Target, a PRD domain-containing protein from Pasteurellaceae: MDIQSHLKMLQVRKLIDEQIVEIVFNAQDHLAQHWHVDVNTMQVQTLLVHLANALGRIKRQHCASPLHKDFQIKIQSAVCFPVVSAMHQDILDLIPFPIPDNEQTYFLANYYSLLLDQPDILKKCN

Starting nanobody, numbered sequentially along its chain: QVQLVESGGGLVQPGGSLRLSCAASGSDIELRGNGWYRQAPGKQRELVAHISVFDGTNYADSVKGRFTISRDNAKNTVYLQMNSLKPEDTAVYYCNEFEYAFLGFGIIIPGESSSWGQGTQVTVSS

Predicted structure:
């Protein structure tokens, strides 16, 4: 199954709406065009599905528990954290509603994992 | 409301096999990640295995090569095949749904309405 088919199933089940689908594809395009991310990896596709689900949850007025503190500290202490934070802010700017801090801890973890999987991005920024 | 019902546990000798089933209602397992967890007496609940929406699987080191997670979307059911069972596998086994933040370690975001079922007891004794 690809991400387009999965997002369509989420839409049919009314877990996400068309606005969220557009945000997710805009995020994919931004990662590819600005950050030169290979967006076809399973890791990036999983990141995008998580973004869709999180935005759907937030629109339903629900919020996940935060990422475990030990992982948050590990991410914040990483040399790559300035790049993680910059990617995060870029994607937040595409979202026209507020995102709870708890949900943002998982967004940051996904960008951290992305940079570990595709370290050439760090070479450009460092 | 999402309900997940575990079954297939029992008493088995070391080296034996069991297949656990997790029947879902009120949720479509195709749309979310699913995982098996276990809790031994006096211990914290731990993730044993999980399967992503893209059919990617991950296992705890203690069960790799012995346990296999799978799902049947038509039956809305997740399975855990447990082979070469050991006394340390003795626990109550639970299933639950989740959304990934992907660190390559199977980090789990609980679903917004998730709750734990009764579980199914697995006892491995000589």
């Amino acid at each position: 199954m690809d991400i387009q088919s999965h997002l369509k199933m989420l839409q049919v089940r009314k877990l996400i709406d068309e606005q969220i689908v557009e945000i997710v594809f805009n995020a994919q395009d931004h990662l590819a065009q600005h950050w030169h991310v290979d967006v076809n990896t399973m890791q990036v596709q999983t990141l995008l599905v998580h973004l869709a689900n999180a935005l759907g949850r937030i629109k339903r007025q629900h919020c996940a528990s935060p990422l475990h503190k030990d992982f948050q500290i590990k991410i914040q202490s990483a040399v790559c954290f300035p790049v993680v934070s910059a990617m995060h802010q870029d994607i937040l700017d595409l979202i026209p509603f507020p995102i709870p801090d708890n949900e943002q801890t998982y967004f940051l973890a996904n960008y951290y994992s992305l940079l570990l999987d595709q370290p050439d991005i760090l070479k450009k920024c460092n | 409301q999402v309900q997940l019902v575990e079954s297939g546990g029992g008493l088995v000798q070391p080296g034996g096999s069991l297949r656990l089933s997790c029947a879902a209602s009120g949720s479509d397992i195709e749309l979310r990640g699913n995982g098996w967890y276990r809790q031994a007496p006096g211990k914290q609940r731990e993730l044993v295995a999980h399967i992503s929406v893209f059919d990617g699987t991950n296992y705890a080191d203690s069960v790799k090569g012995r346990f296999t997670i799978s799902r049947d979307n038509a039956k809305n059911t997740v399975y855990l095949q447990m082979n070469s069972l050991k006394p340390e596998d003795t626990a109550v086994y639970y299933c639950n749904e989740f959304e990934y933040a992907f660190l390559g370690f199977g980090i789990i975001i609980p679903g917004e309405s998730s709750s734990w079922g009764q579980g199914t007891q697995v006892t491995v004794s000589s």

All structures and effects on binding below were computed, so they are plausible estimates rather than measurements.

## Candidate 1: F54Y

Binder F54, in CDR2, lay against target M1, Q45 and V49. With F54Y in place, predicted binding fell, and the starting design remained the running best. No reliable pose emerged; the added hydroxyl may have suited this partly nonpolar patch poorly.

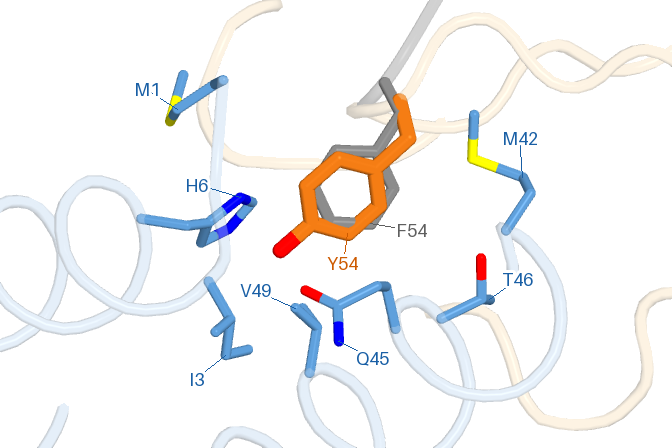
F54Y near target M1, Q45 and V49, with the old side chain gray, the new one orange and target residues blue. These views use one predicted model apiece and draw its polar contacts as dashes; only those that persist from model to model count as bonds in the text.

## Candidate 2: P110L

Binder P110, in CDR3, had no steady contact. In the P110L variant, modelled recognition was intact, and the replacement was not kept. Leucine reached target H50 and Y106, but the pose shifted and neighbouring residues lost contacts, perhaps cancelling the gain.

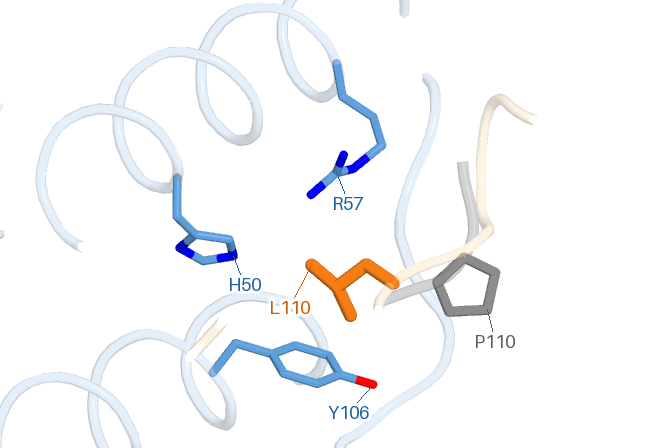
P110L with target H50, R57 and Y106.

## Candidate 3: E112P

Binder E112, in CDR3, touched target R57 and formed a salt bridge with R60. After E112P, the predicted complex held as before, and the running best stood. Proline made no steady contact, suggesting that the bridge was dispensable.

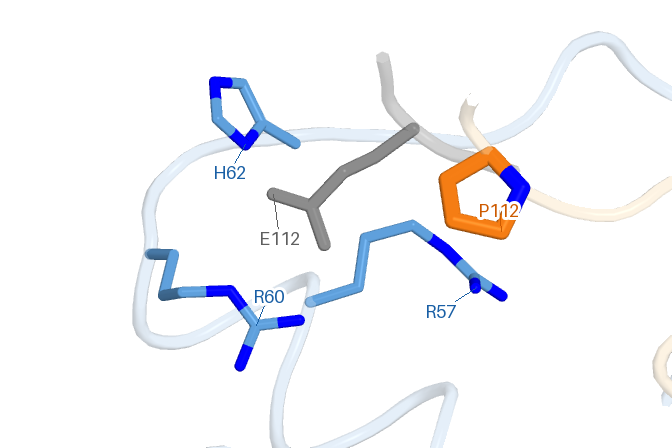
E112P with target R57, R60 and H62.

## Candidate 4: F98G+G104P+E112P+S113D

In CDR3, F98 and S113 had no steady contacts, G104 grazed target S113, and E112 met target R57 and R60. With these replacements, predicted binding rose, giving a new running best. P104 rested on target Y112 and L116, and P112 on target R57, A64 and Y106. D113 brushed target H62, while G98 had no steady partner. The prolines may have steadied the loop, but no single replacement could be credited.

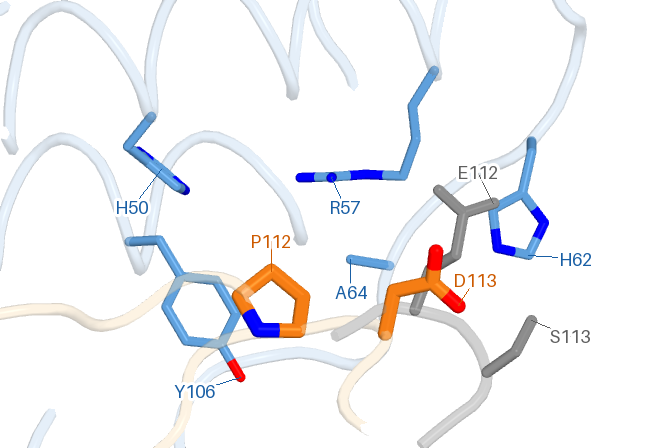
E112P+S113D near target R57, H62, A64 and Y106, with the old binder laid onto the new pose.

## Candidate 5: E99H+F102Y

In CDR3, E99 touched target H50, hydrogen-bonded to N53 and paired with R57. Binder F102 lay on target Q43 and T46, with a backbone hydrogen bond to S113. In this variant, predicted recognition was far poorer, and both replacements were dropped. No pose was dependable; losing the charge opposite R57 was one possible cause.

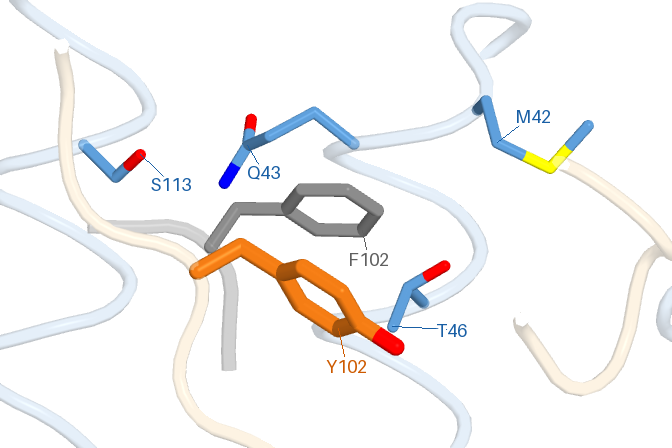
F102Y with target Q43, T46 and S113.

## Candidate 6: A101I

Binder A101, in CDR3, only grazed target N110. Owing to A101I, the modelled complex strengthened greatly, and this became the running best. Isoleucine packed against target A109 and N110, probably filling space that alanine left empty. Binder L31 also gained target L15, and binder L103 gained target Y112.

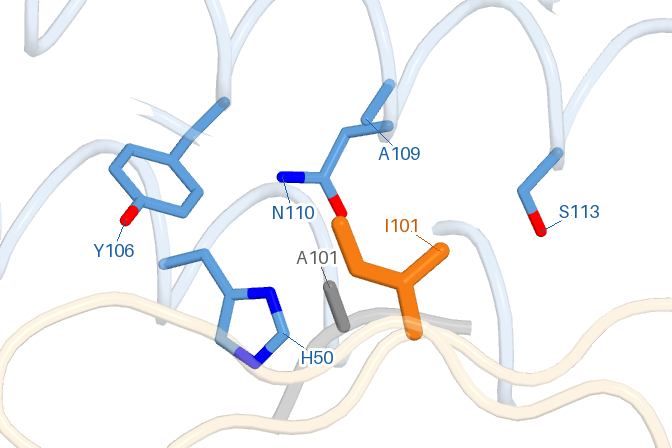
A101I with target Y106, A109 and N110.

## Candidate 7: F102T+I109W

Binder F102 made a backbone hydrogen bond to target S113, and I109, also in CDR3, touched target L67 and F71. With F102T+I109W in place, predicted binding fell, and neither was kept. Threonine only skimmed the target, while tryptophan settled on target A64 and Y106. Its bulk may have driven the accompanying pose shift, in which binder E30 lost its salt bridge to target R13.

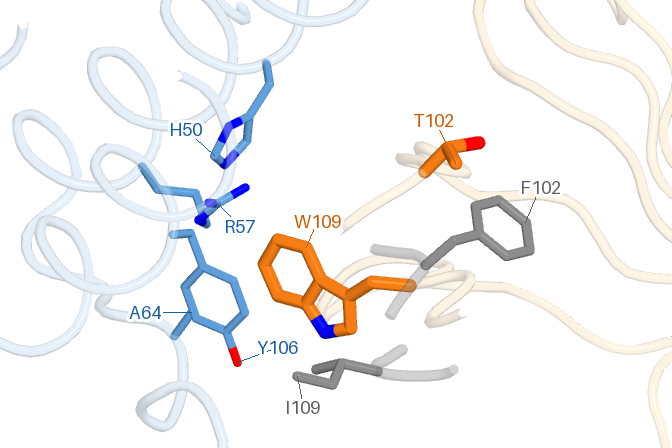
I109W+F102T with target A64 and Y106, the old binder laid onto the new pose.

## Candidate 8: F105D+P110L

In CDR3, F105 had no steady partner and P110 touched target F71. In this variant, predicted recognition was better, and both replacements were carried forward. D105 made no steady contact and L110 merely brushed target Y106. The benefit was probably indirect, as binder E30, I107 and P112 gained packing on target R13, F71 and A64, respectively.

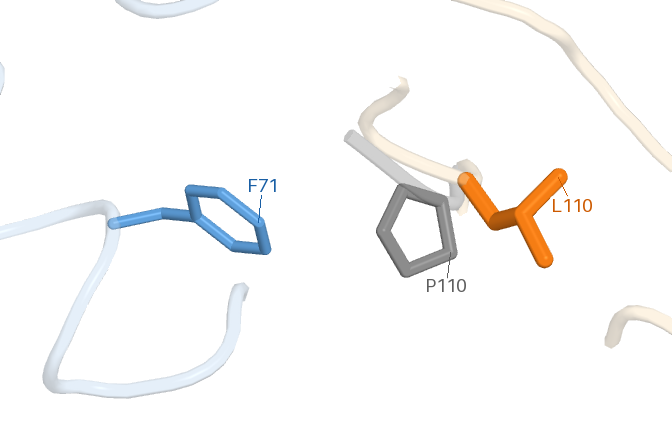
P110L with target F71.

## Candidate 9: D55H

Binder D55, in CDR2, scarcely reached target M1. With D55H in place, computed binding stayed level, so D55 remained. Histidine leaned on M1, but contact with a potentially mobile chain end may be worth little.

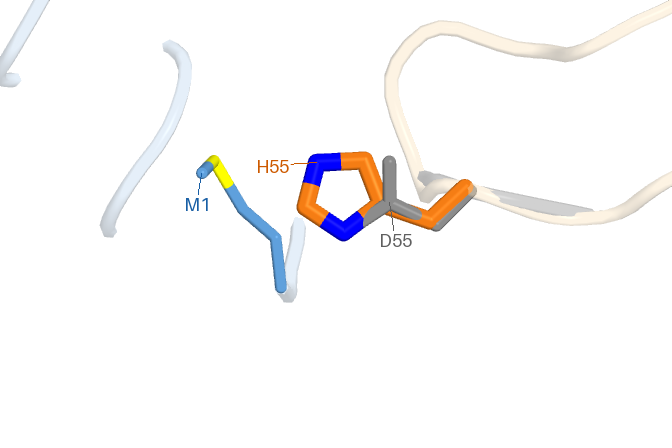
D55H with target M1.

## Candidate 10: F102Y

Binder F102 still had its backbone hydrogen bond to target S113. Owing to F102Y, the predicted complex weakened, and the running best stood. The bond survived, but binder E30, L31 and F54 each lost some packing. Local contacts did not explain why a hydroxyl mattered.

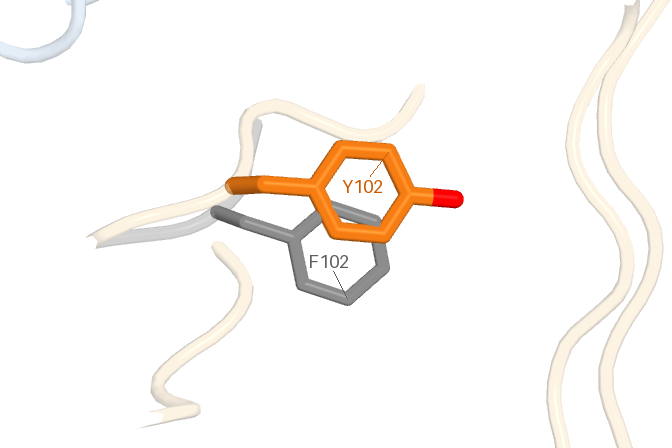
F102Y, with no target residue close enough to draw.

## Candidate 11: F54H+G111A

Binder F54 sat among target D2, I3, M42, Q45 and V49, while G111 in CDR3 grazed target Y106. With F54H+G111A in place, predicted binding fell sharply, and both were discarded. Histidine retained only M42, and alanine had no steady contact. The smaller, more polar ring probably covered the patch poorly, though G111A could also have strained its loop.

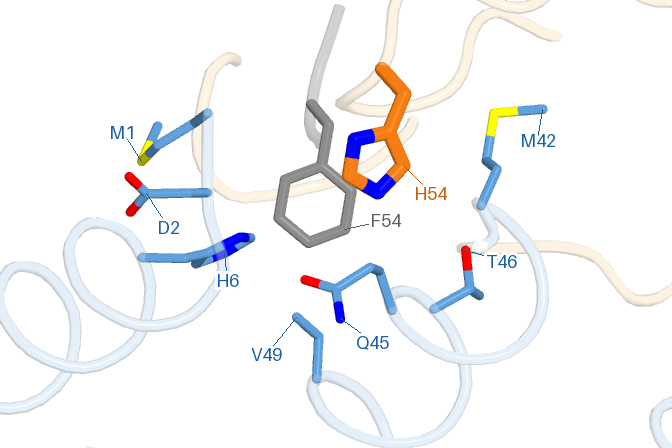
F54H with target D2, M42, Q45 and V49.

## Candidate 12: L110N

Binder L110 lightly touched target Y106. In the L110N variant, modelled recognition was intact, and leucine stayed. Asparagine touched Y106 just as lightly, suggesting that this position did not need a hydrophobic side chain.

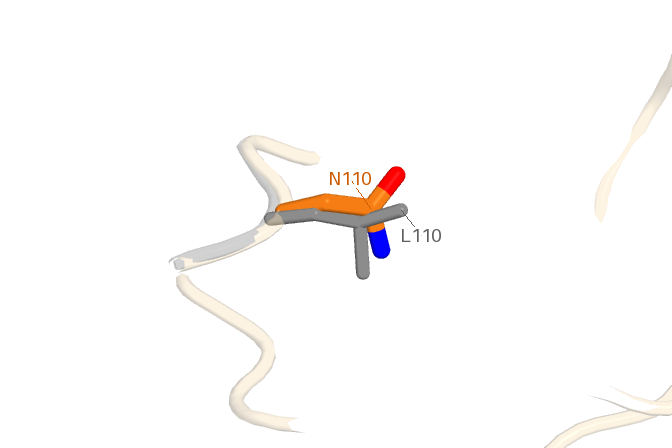
L110N, with no target residue close enough to draw.

## Candidate 13: L31Y+I109E

Binder L31, in CDR1, nestled against target M9, R13 and L15, and binder I109 against target F71. Owing to L31Y+I109E, the predicted complex weakened greatly, and neither was kept. Tyrosine met target M9 and L10 and hydrogen-bonded to R13, while glutamate only brushed target Y106. The pose shifted, and binder D28 lost its salt bridge to R13. Added bulk at 31, charge at 109, or both may have been responsible.

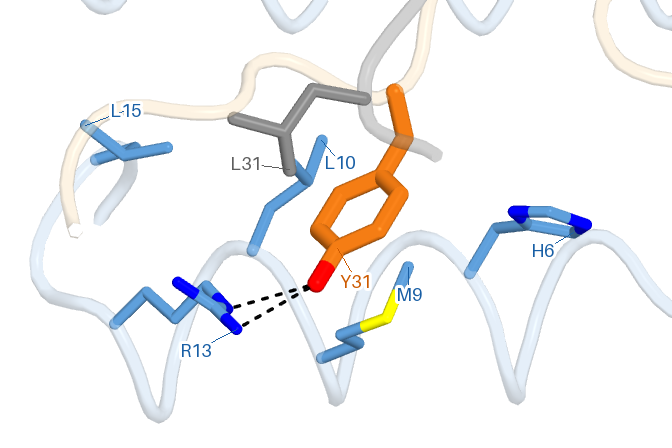
L31Y with target M9, L10, R13 and L15.

## Candidate 14: L31M+S52W+I101M+L103Y

Binder L31 touched target M9, R13 and L15, and S52 in CDR2 grazed target M42. In CDR3, I101 met target A109 and N110, and L103 met target Y112 and S113. With these replacements, predicted binding fell steeply, and all were dropped. Each new side chain still packed, including W52 on target M42 and T46 and Y103 on target F71 and Y112. Binder F54 lost M42, hinting at crowding, but the contacts gave no clear explanation.

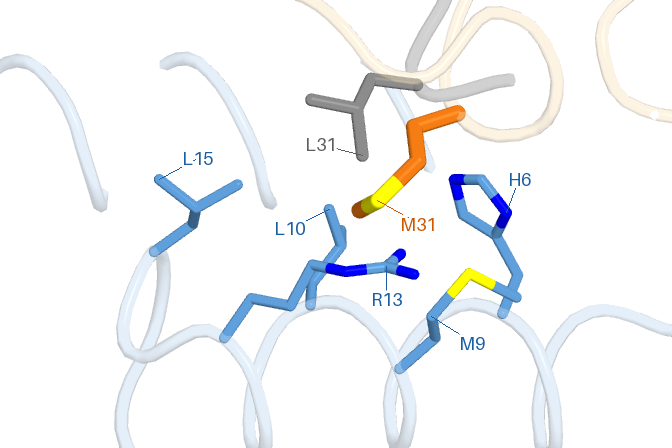
L31M with target M9, L10, R13 and L15.

## Candidate 15: D28L+F54D+Y100G+L103M

D28 in CDR1 formed a salt bridge with target R13, and binder F54 covered the patch around target V49. In CDR3, Y100 skimmed target T46 and H50, and L103 touched target Y112 and S113. In this variant, predicted recognition was far poorer, and nothing was kept. No reliable pose emerged. Removing a salt bridge and placing charge on a hydrophobic patch were plausible causes, neither isolated.

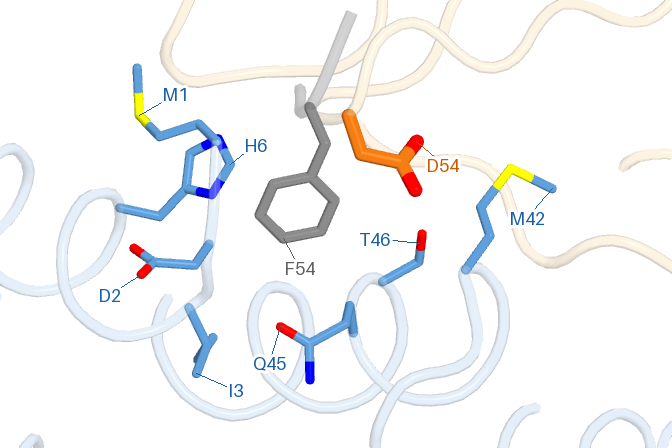
F54D with target D2, I3, M42 and Q45.

## Candidate 16: E99A+L110F

Binder E99 engaged target H50, N53 and R57, while binder L110 grazed target Y106. Owing to E99A+L110F, the modelled complex weakened, and the running best stood. Alanine made no steady contact and phenylalanine still only grazed Y106, so the lost hydrogen bond and salt bridge seemed the likelier cause.

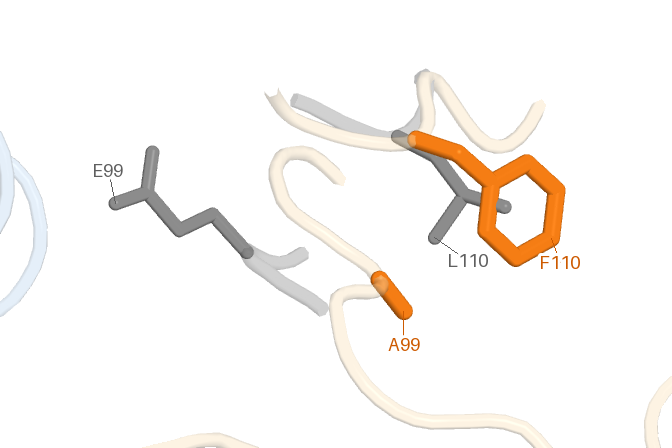
E99A+L110F, with the old binder laid onto the new pose and no target residue close enough to draw.

## The overall best design

Candidate 8 was the overall best, predicted to bind far better than the start. It carried F98G+A101I+G104P+F105D+P110L+E112P+S113D.

Final sequence: QVQLVESGGGLVQPGGSLRLSCAASGSDIELRGNGWYRQAPGKQRELVAHISVFDGTNYADSVKGRFTISRDNAKNTVYLQMNSLKPEDTAVYYCNEGEYIFLPDGIIILGPDSSWGQGTQVTVSS

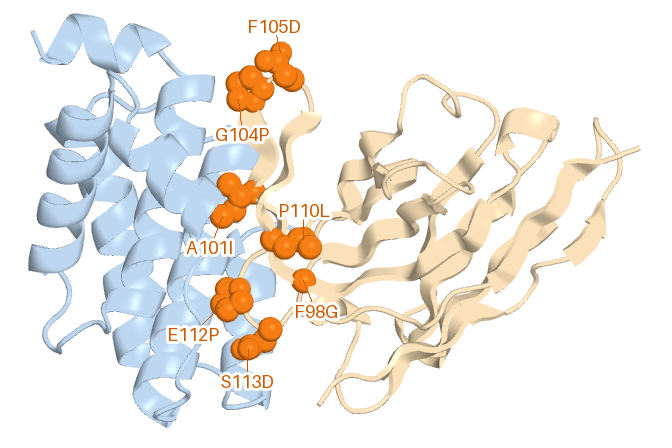
The final complex, with the target pale blue, the binder pale orange and side chains that differ from the start as orange spheres.

The predictions favor acidic binder residues facing the target's arginines: D28 and E30 at R13, and E99 at R57. They also favor well-fitted hydrophobic side chains, most clearly isoleucine at 101 against target A109 and N110. Binder F54 covers target I3, M42 and V49, and binder L31 meets target M9 and L15. In CDR3, L103 and P104 rest on target Y112 and L116, I107 and I109 on target F71, and P112 on target A64 and Y106, though their separate contributions remain uncertain.

Binder positions 55 and 110 appear tolerant. The predictions disfavor tyrosine at 54 or 102 and, judging from combined replacements, polar residues at 54, loss of the acid at 99, and bulk or charge at 109. New local contacts tend not to help when CDR1 loses contact with target R13.